# Interface mutations in a minibinder against a C_GCAxxG_C_C family protein

Target, a C_GCAxxG_C_C family protein from Muribaculaceae: MKYSIEQRKELARRLRAEGRNCCQSVAMAFDDVTGLDGETVGRLAEGFGSGFGGRQEVCGAVSGTTMICGVAYAGMDRKDIYGKVKAAMGAFEQLEGSCSCRDLKGPGRKPCLELITDAVEILHRQLEADGR

Starting minibinder, 79 residues: NMFIDTLKKLVAESKKLAERYKNTDSPKVQEKIENTFDLILATGRLIVRNMDGLSKAEQREIIELIDEIMKIREDATGQ

In silico complex, binder last:
């Protein structure tokens, strides 16, 4: 990985402020890990915003994490890749109380920017621990 | 800071727009409000492109205010 955790979180904050949704902000912040073109990742991530196009289903930050896991762990068996996704989602759920956009928008909930940077930190640390 | 003052006013305006959006069934009024959100966020993007000379604390506050506007729009319009 080329970015420190603080550099990656700052990149995700800038992406959000430039108009990217939660999924884009997380997924596009890992270009050093994936080597993918940022605009291509941005287009792939677009529909996941606001919990799958505004349906308030899975949080966009979690969807972005999931997208990156598929690329970062490429070459592992599917079952093991799913295990990595479950670990990242589990850490997010433990921290935030849910992976659901609908639940995370309730009164007194943290800003979307913090959900984004929390998801980025969780995935960064998991990838670092796995030597990715 | 003039950028932060501007964004705070736009947060307040965004809250008014969101309330109007939720209280109308008119597609024409909804589209007009959506276009107004687009202009507000375009202003936010220009501020981000011109904030590099500000302190890190000021830059963070600008980003947080823009995030708040984006959340207000998403909650009201699904966008």
């Amino acid at each position: 990985m080329k970015y420190s955790i603080e550099q990656r979180k700052e990149l995700a904050r800038r992406l959000r402020a430039e108009g990217r949704n939660c999924c884009q902000s997380v997924a596009m912040a890992f270009d050093d890990v994936t080597g993918l073109d940022g605009e291509t990742v941005g287009r792939l991530a677009e529909g996941f915003g606001s919990g799958f196009g505004g349906r308030q289903e899975v949080c966009g930050a979690v969807s972005g994490t999931t997208m990156i896991c598929g690329v970062a762990y490429a070459g592992m068996d599917r079952k093991d890749i799913y295990g990595k996704v479950k670990a990242a989602m589990g850490a997010f759920e433990q921290l935030e109380g849910s992976c659901s956009c609908r639940d995370l928008k309730g009164p007194g909930r943290k800003p979307c920017l913090e959900l984004i940077t929390d998801a980025v930190e969780i995935l960064h640390r998991q990838l670092e621990a796995d030597g990715r | 800071n003039m950028f932060i003052d501007t964004l705070k006013k736009l947060v307040a305006e965004s809250k008014k727009l969101a309330e109007r959006y939720k209280n109308t069934d008119s597609p024409k009024v909804q589209e007009k409000i959506e276009n107004t959100f687009d202009l507000i966020l375009a202003t936010g993007r220009l501020i981000v492109r011109n904030m590099d000379g500000l302190s890190k604390a000021e830059q963070r506050e600008i980003i947080e205010l823009i995030d708040e506007i984006m959340k207000i729009r998403e909650d009201a319009t699904g966008q």

The site on the target combines a helical stretch carrying Arg13, Arg14, Arg16, Ala17 and Glu18 with a neighboring patch around Lys105, Cys112 and Leu113. The binder meets it mainly through helix 3, with further contacts from helix 2 and the loop between them. All structures and binding outcomes described here are computed, and none has been measured.

Each design is made from, and compared with, the current lead: the best sequence up to that point, initially the starting minibinder.

## Helices 2 and 3 around target Arg16 and Ala17

The M70L design is predicted to bind better than the start and becomes the current lead. On binder helix 3, methionine and leucine both rest against target Arg16 and Gly19. Since the partners are unchanged, the gain may reflect a better fit of leucine, which also has less flexibility to lose on binding.

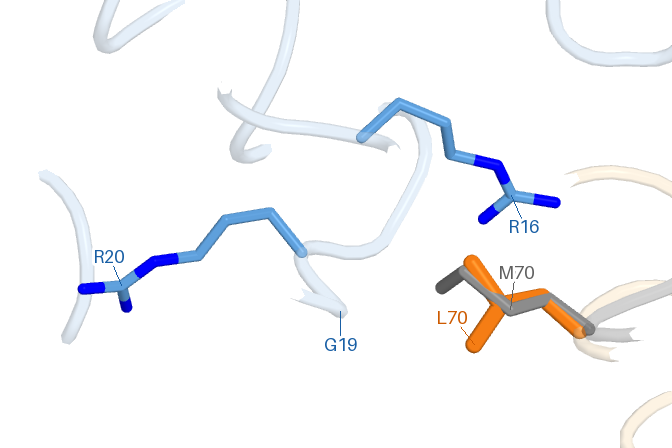
M70L beside target Arg16, Gly19 and Arg20, with the old side chain in gray, the new one in orange and target residues in blue. Dashes in these pictures mark polar contacts in a single prediction; the discussion ignores those that don't recur across predictions.

V48I, on helix 2, underperforms in silico and is not kept. Valine only grazes target Arg14 and Ala17, whereas isoleucine settles against Ala17. Elsewhere, binder Asp67 loses contact with target Cys112, so the added bulk may disturb how helix 3 sits.

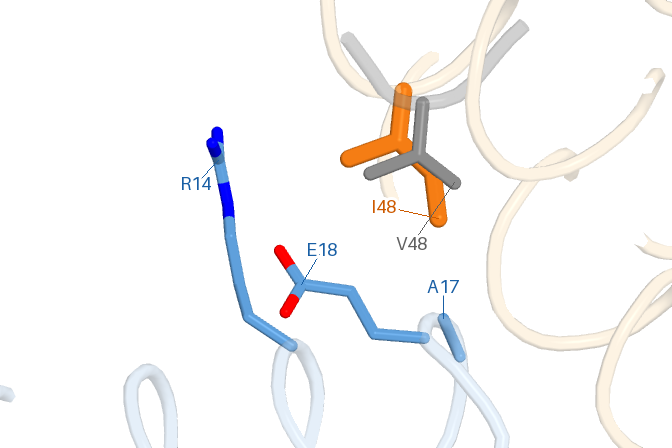
V48I with target Arg14, Ala17 and Glu18.

The calculation disfavors D67L, and the current lead stands. Binder Asp67, on helix 3, forms a salt bridge with target Arg16 and a hydrogen bond to the backbone of Leu113. Leucine can make neither and instead lies against target Arg13, Arg16, Ala17 and Leu113 in a shifted pose. The new nonpolar contacts apparently fail to replace the polar ones.

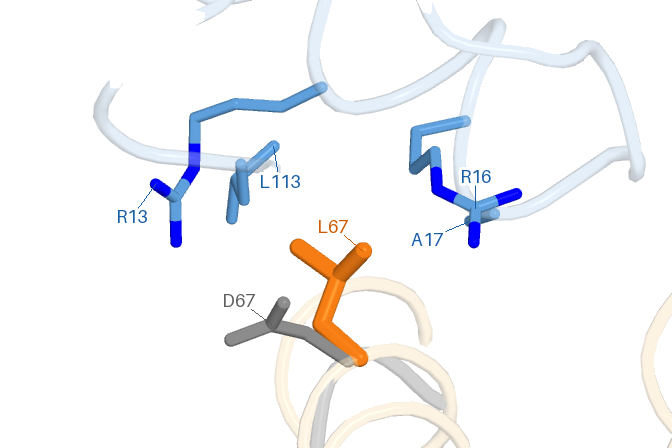
D67L near target Arg13, Arg16, Ala17 and Leu113, with the old binder laid onto the new pose.

L70I gives a poorer predicted binder, so leucine stays. Isoleucine touches the same target residues, Arg16 and Gly19, and the contacts alone do not explain the loss. Branching next to the backbone may suit this helical position less well.

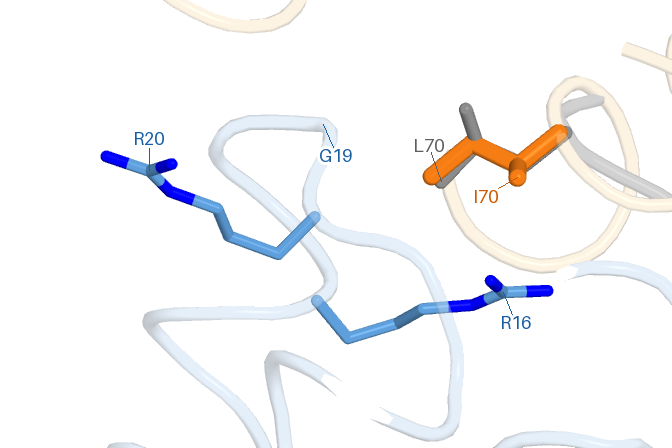
L70I with target Arg16, Gly19 and Arg20.

## Helix 3 and the target's basic side chains

K71D comes out far ahead in the prediction and is carried forward. Binder Lys71 leans on target Cys112. Aspartate keeps that contact and adds a hydrogen bond to the Cys112 backbone and a salt bridge with target Arg16, although binder Asp67 no longer touches Cys112. Both the new bonds and the removal of a positive charge from a basic neighborhood could contribute.

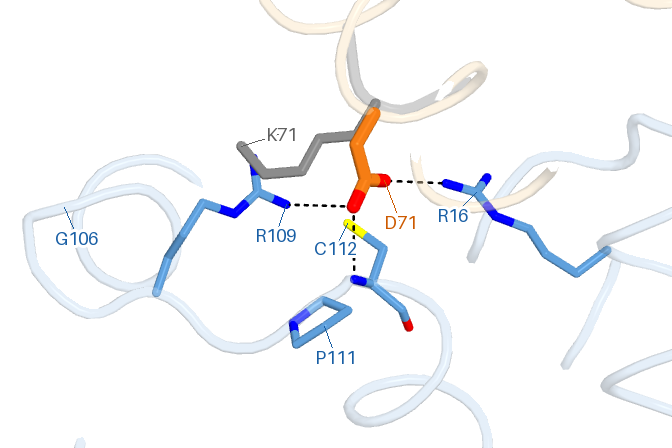
K71D with target Arg16, Arg109, Pro111 and Cys112.

A design combining M51E, R60K, D67E and E74D is predicted to bind far worse and is dropped. In the current lead, binder Met51 touches target Arg14, while binder Arg60, Asp67 and Glu74 pair with target Glu10, Arg16 and Lys105, respectively. The variant cannot be placed reliably on the target, even though three of its mutations preserve charge. No single mutation can be blamed.

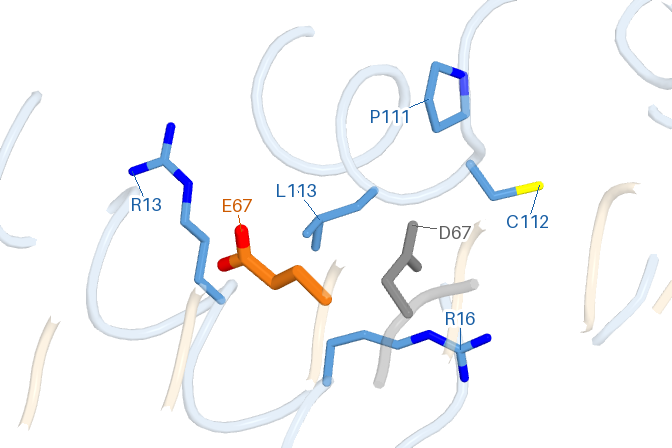
D67E with target Arg13, Arg16, Cys112 and Leu113.

D71E comes out about level in the prediction, and Asp71 is retained. The longer glutamate keeps the contact and backbone hydrogen bond with target Cys112, but its salt bridge goes to target Lys105 instead of Arg16. This position seems able to use either basic partner.

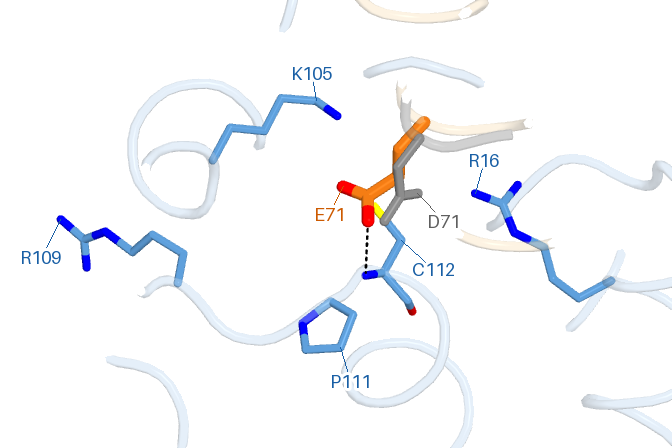
D71E with target Arg16, Lys105, Arg109 and Cys112.

R60M outperforms the current lead in silico and replaces it. Binder Arg60, on helix 3, has a salt bridge with target Glu10 but also lies against the positively charged target Arg13. Methionine gives up the bridge and keeps the Arg13 contact. Relief of the repulsion plausibly outweighs the lost ion pair.

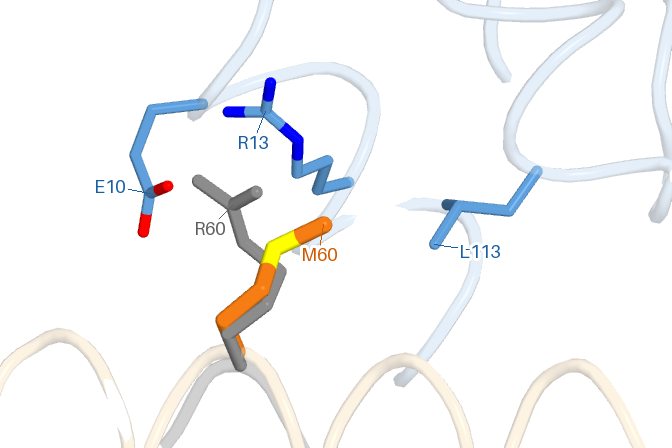
R60M with target Glu10, Arg13 and Leu113.

In this new background, D67L is strongly disfavored by the calculation and is again set aside. Leucine trades the bonds to target Arg16 and the Leu113 backbone for nonpolar contacts, and the binder moves. Binder Glu64 gains a salt bridge with target Arg13, but binder Arg49, Met51 and Met60 lose their respective contacts with target Glu18, Arg14 and Arg13. Asp67 therefore appears to help position the whole interface.

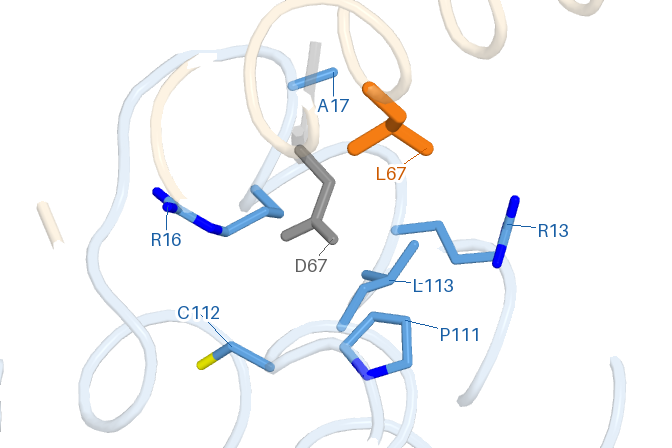
D67L near target Arg13, Arg16, Ala17 and Leu113, with the old binder superposed on the new pose.

## Helix 2 at target Glu18 and helix 3 at target Leu113

Together, F37Y, L39P, V48H and E58K give a better predicted binder, and all four pass into the current lead. Binder positions 37, 39 and 58 make no persistent target contact before or after. Where Val48 only brushes target Arg14, Ala17 and Glu18, histidine sits against them and hydrogen-bonds to Glu18. Binder Arg49 also gains packing against Glu18, while binder Met51 leaves Arg14. His48 is the likeliest contributor, but this design does not isolate it, nor does it show any benefit from proline, which usually strains a helix.

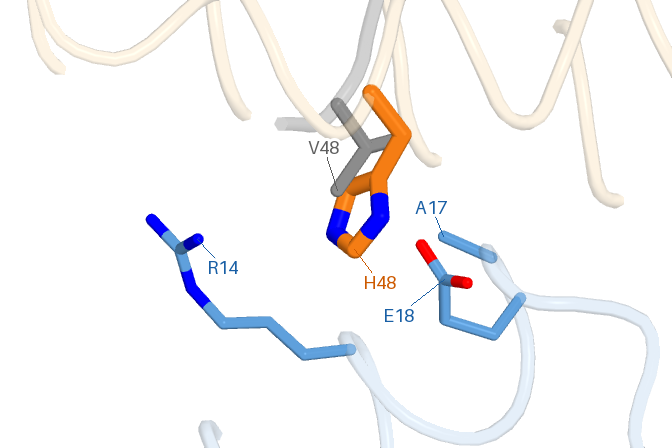
V48H with target Arg14, Ala17 and Glu18.

E64V is predicted to bind about as well as the current lead and is not adopted. At this helix 3 position, both glutamate and valine scarcely reach target Leu113, which probably explains why removing the charge matters so little.

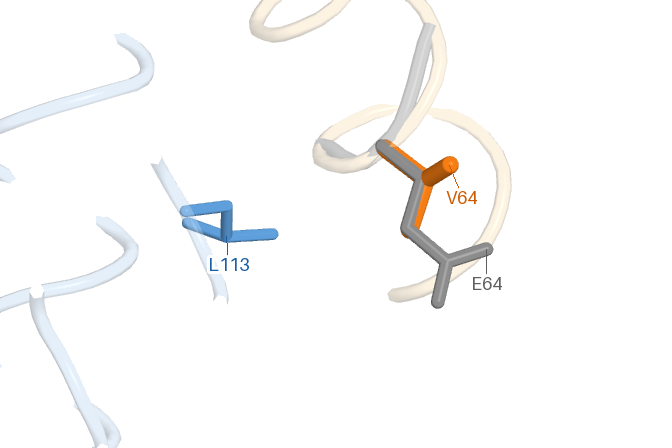
E64V beside target Leu113.

The design carrying I66T, D67K, D71I and E74P falls far behind in the prediction and is discarded. In the current lead, binder Ile66 covers target Ala17, and the three acidic residues engage target Arg16, Arg109 and Lys105. No dependable bound arrangement emerges for the variant. Lost acids, a lysine facing Arg16, a polar residue at Ala17 and a proline in helix 3 are all plausible causes that cannot be separated here.

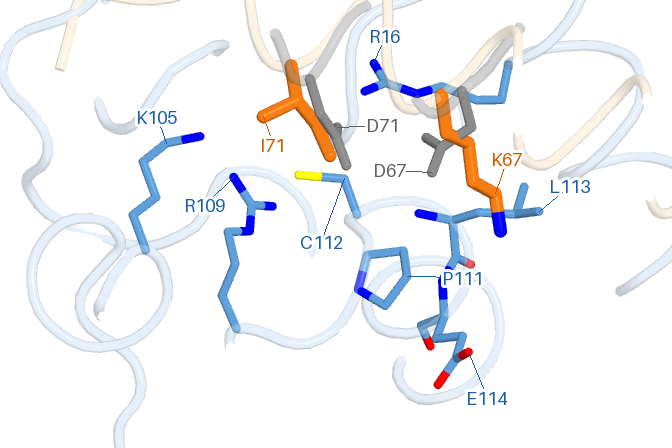
D67K and D71I near target Arg16, Lys105, Arg109, Cys112 and Leu113, with the variant laid onto the earlier design's pose.

The calculation neither favors nor disfavors E64I, so Glu64 remains. Isoleucine, like glutamate, makes only glancing contact with target Leu113. Even this larger nonpolar side chain seems too peripheral to add useful packing.

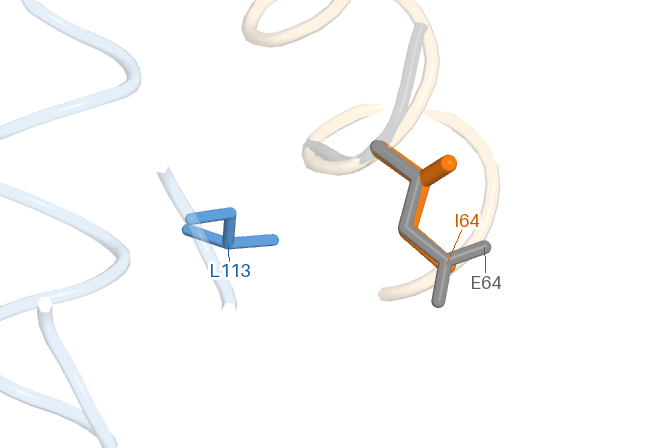
E64I beside target Leu113.

H48N underperforms by a wide margin in silico, and histidine is kept. Asparagine loses the hydrogen bond to target Glu18 and only skims Arg14, Ala17 and Glu18. Binder Arg49 also lets go of Glu18 and binder Ile63 of Ala17, although binder Met51 regains Arg14. This single mutation supports a role for His48, whose ring appears to offer reach and packing that a small amide lacks.

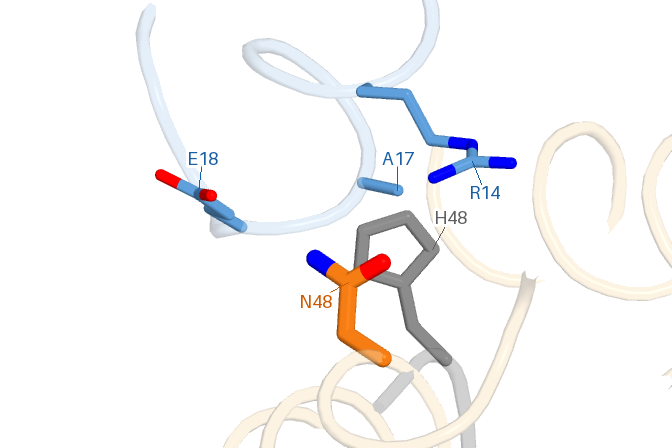
H48N with target Arg14, Ala17 and Glu18.

## The acidic face of helix 3 and its surroundings

D67Q yields a much poorer predicted binder and is rejected. Aspartate links target Arg16 to the Leu113 backbone, whereas the glutamine variant has no trustworthy placement on the target. Glutamine is both neutral and longer, so charge, length or both may matter. Polarity alone appears insufficient.

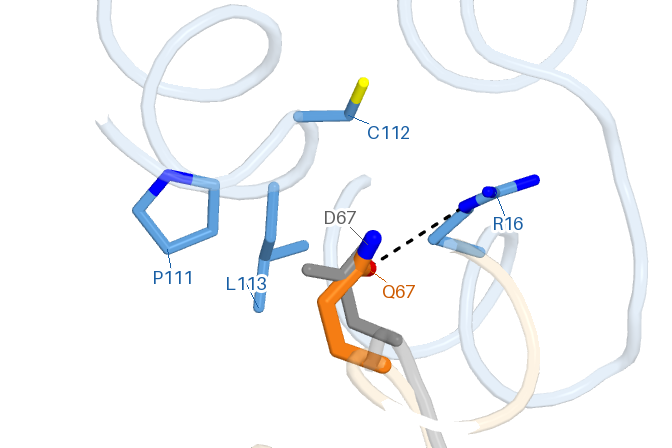
D67Q with target Arg16, Cys112 and Leu113.

D71N performs about the same in silico, leaving the current lead in place. Binder Asp71 here has salt bridges with target Arg16 and Arg109 and a hydrogen bond to the Cys112 backbone. Asparagine loses these but hydrogen-bonds to Arg16 and still touches Cys112, while binder Asp67 loses its packing against Arg16. Negative charge thus seems dispensable at 71, suggesting that K71D gains much from replacing lysine with a shorter, hydrogen-bond-accepting side chain.

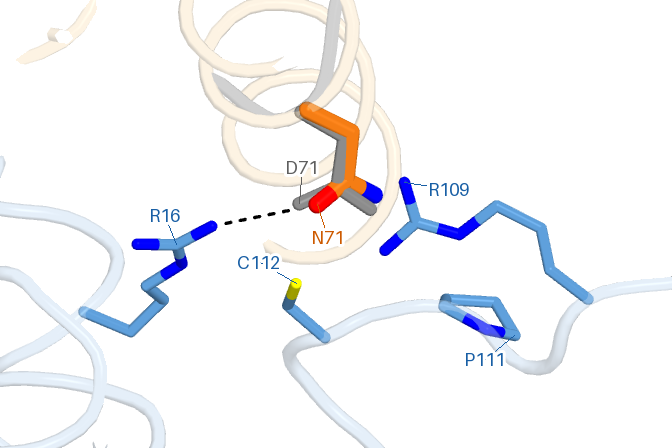
D71N with target Arg16, Arg109 and Cys112.

With R49K, M60R, D67E and D75A, the design is predicted to bind far worse and is not pursued. The mutations alter the binder's partners for target Glu18, Arg13 and Arg16 and remove the acid that bridges target Lys105 and Arg109. Where the variant would sit is uncertain. It shares D67E with an earlier design that could not be placed, which casts suspicion on that mutation, though neither design tests it alone.

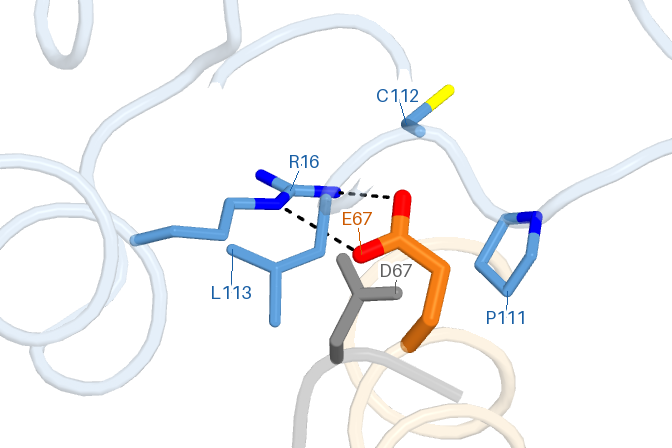
D67E with target Arg16, Pro111, Cys112 and Leu113.

K58Q roughly ties with the current lead in the prediction and is not retained. Neither side chain at this helix 3 position stays in contact with the target. A salt bridge between binder Asp52 and target Arg14 disappears without evident cost.

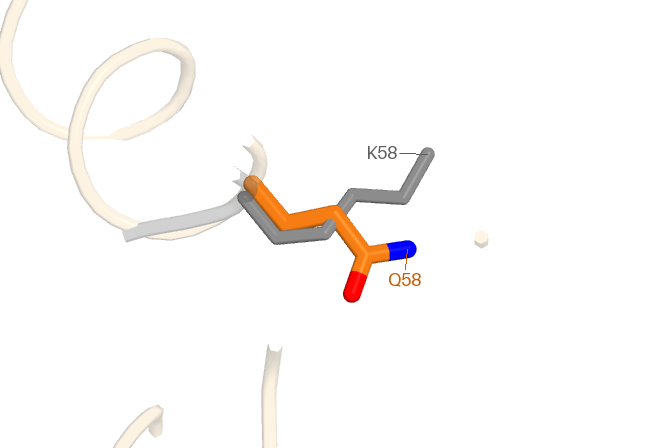
K58Q, with no target residue close enough to be drawn.

## The interface as a whole

The best design overall carries F37Y, L39P, V48H, E58K, R60M, M70L and K71D. It is predicted to bind far better than the start, and its interface is modelled with confidence.

Final sequence: NMFIDTLKKLVAESKKLAERYKNTDSPKVQEKIENTYDPILATGRLIHRNMDGLSKAKQMEIIELIDEILDIREDATGQ

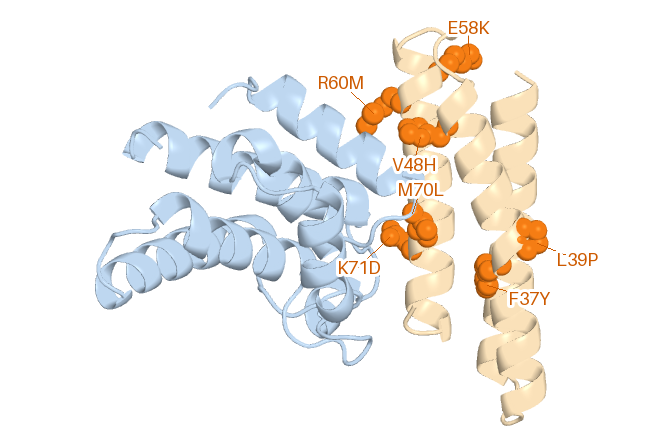
The final complex, with the target in pale blue, the binder in pale orange and side chains that differ from the start as orange spheres.

Against this largely basic site, the predictions favor a helix that combines acidic and nonpolar side chains. Binder position 67 is best as aspartate, joining target Arg16 and the Leu113 backbone. Binder position 71 accepts aspartate, glutamate or asparagine beside target Cys112. Binder Glu74 and Asp75 extend the polar face toward target Ser50, Lys105 and Arg109, and binder Ile63 and Ile66 cover target Ala17, although none of these four is tested alone.

The calculation also favors leucine at binder position 70 against target Arg16 and Gly19, methionine at 60 against target Arg13, and histidine at 48 for packing and a hydrogen bond to target Glu18. Binder positions 58 and 64 tolerate the substitutions tried. The predictions argue against positive charge at binder positions 60 and 71, isoleucine at 48 or 70, asparagine at 48 and, most consistently, replacing Asp67.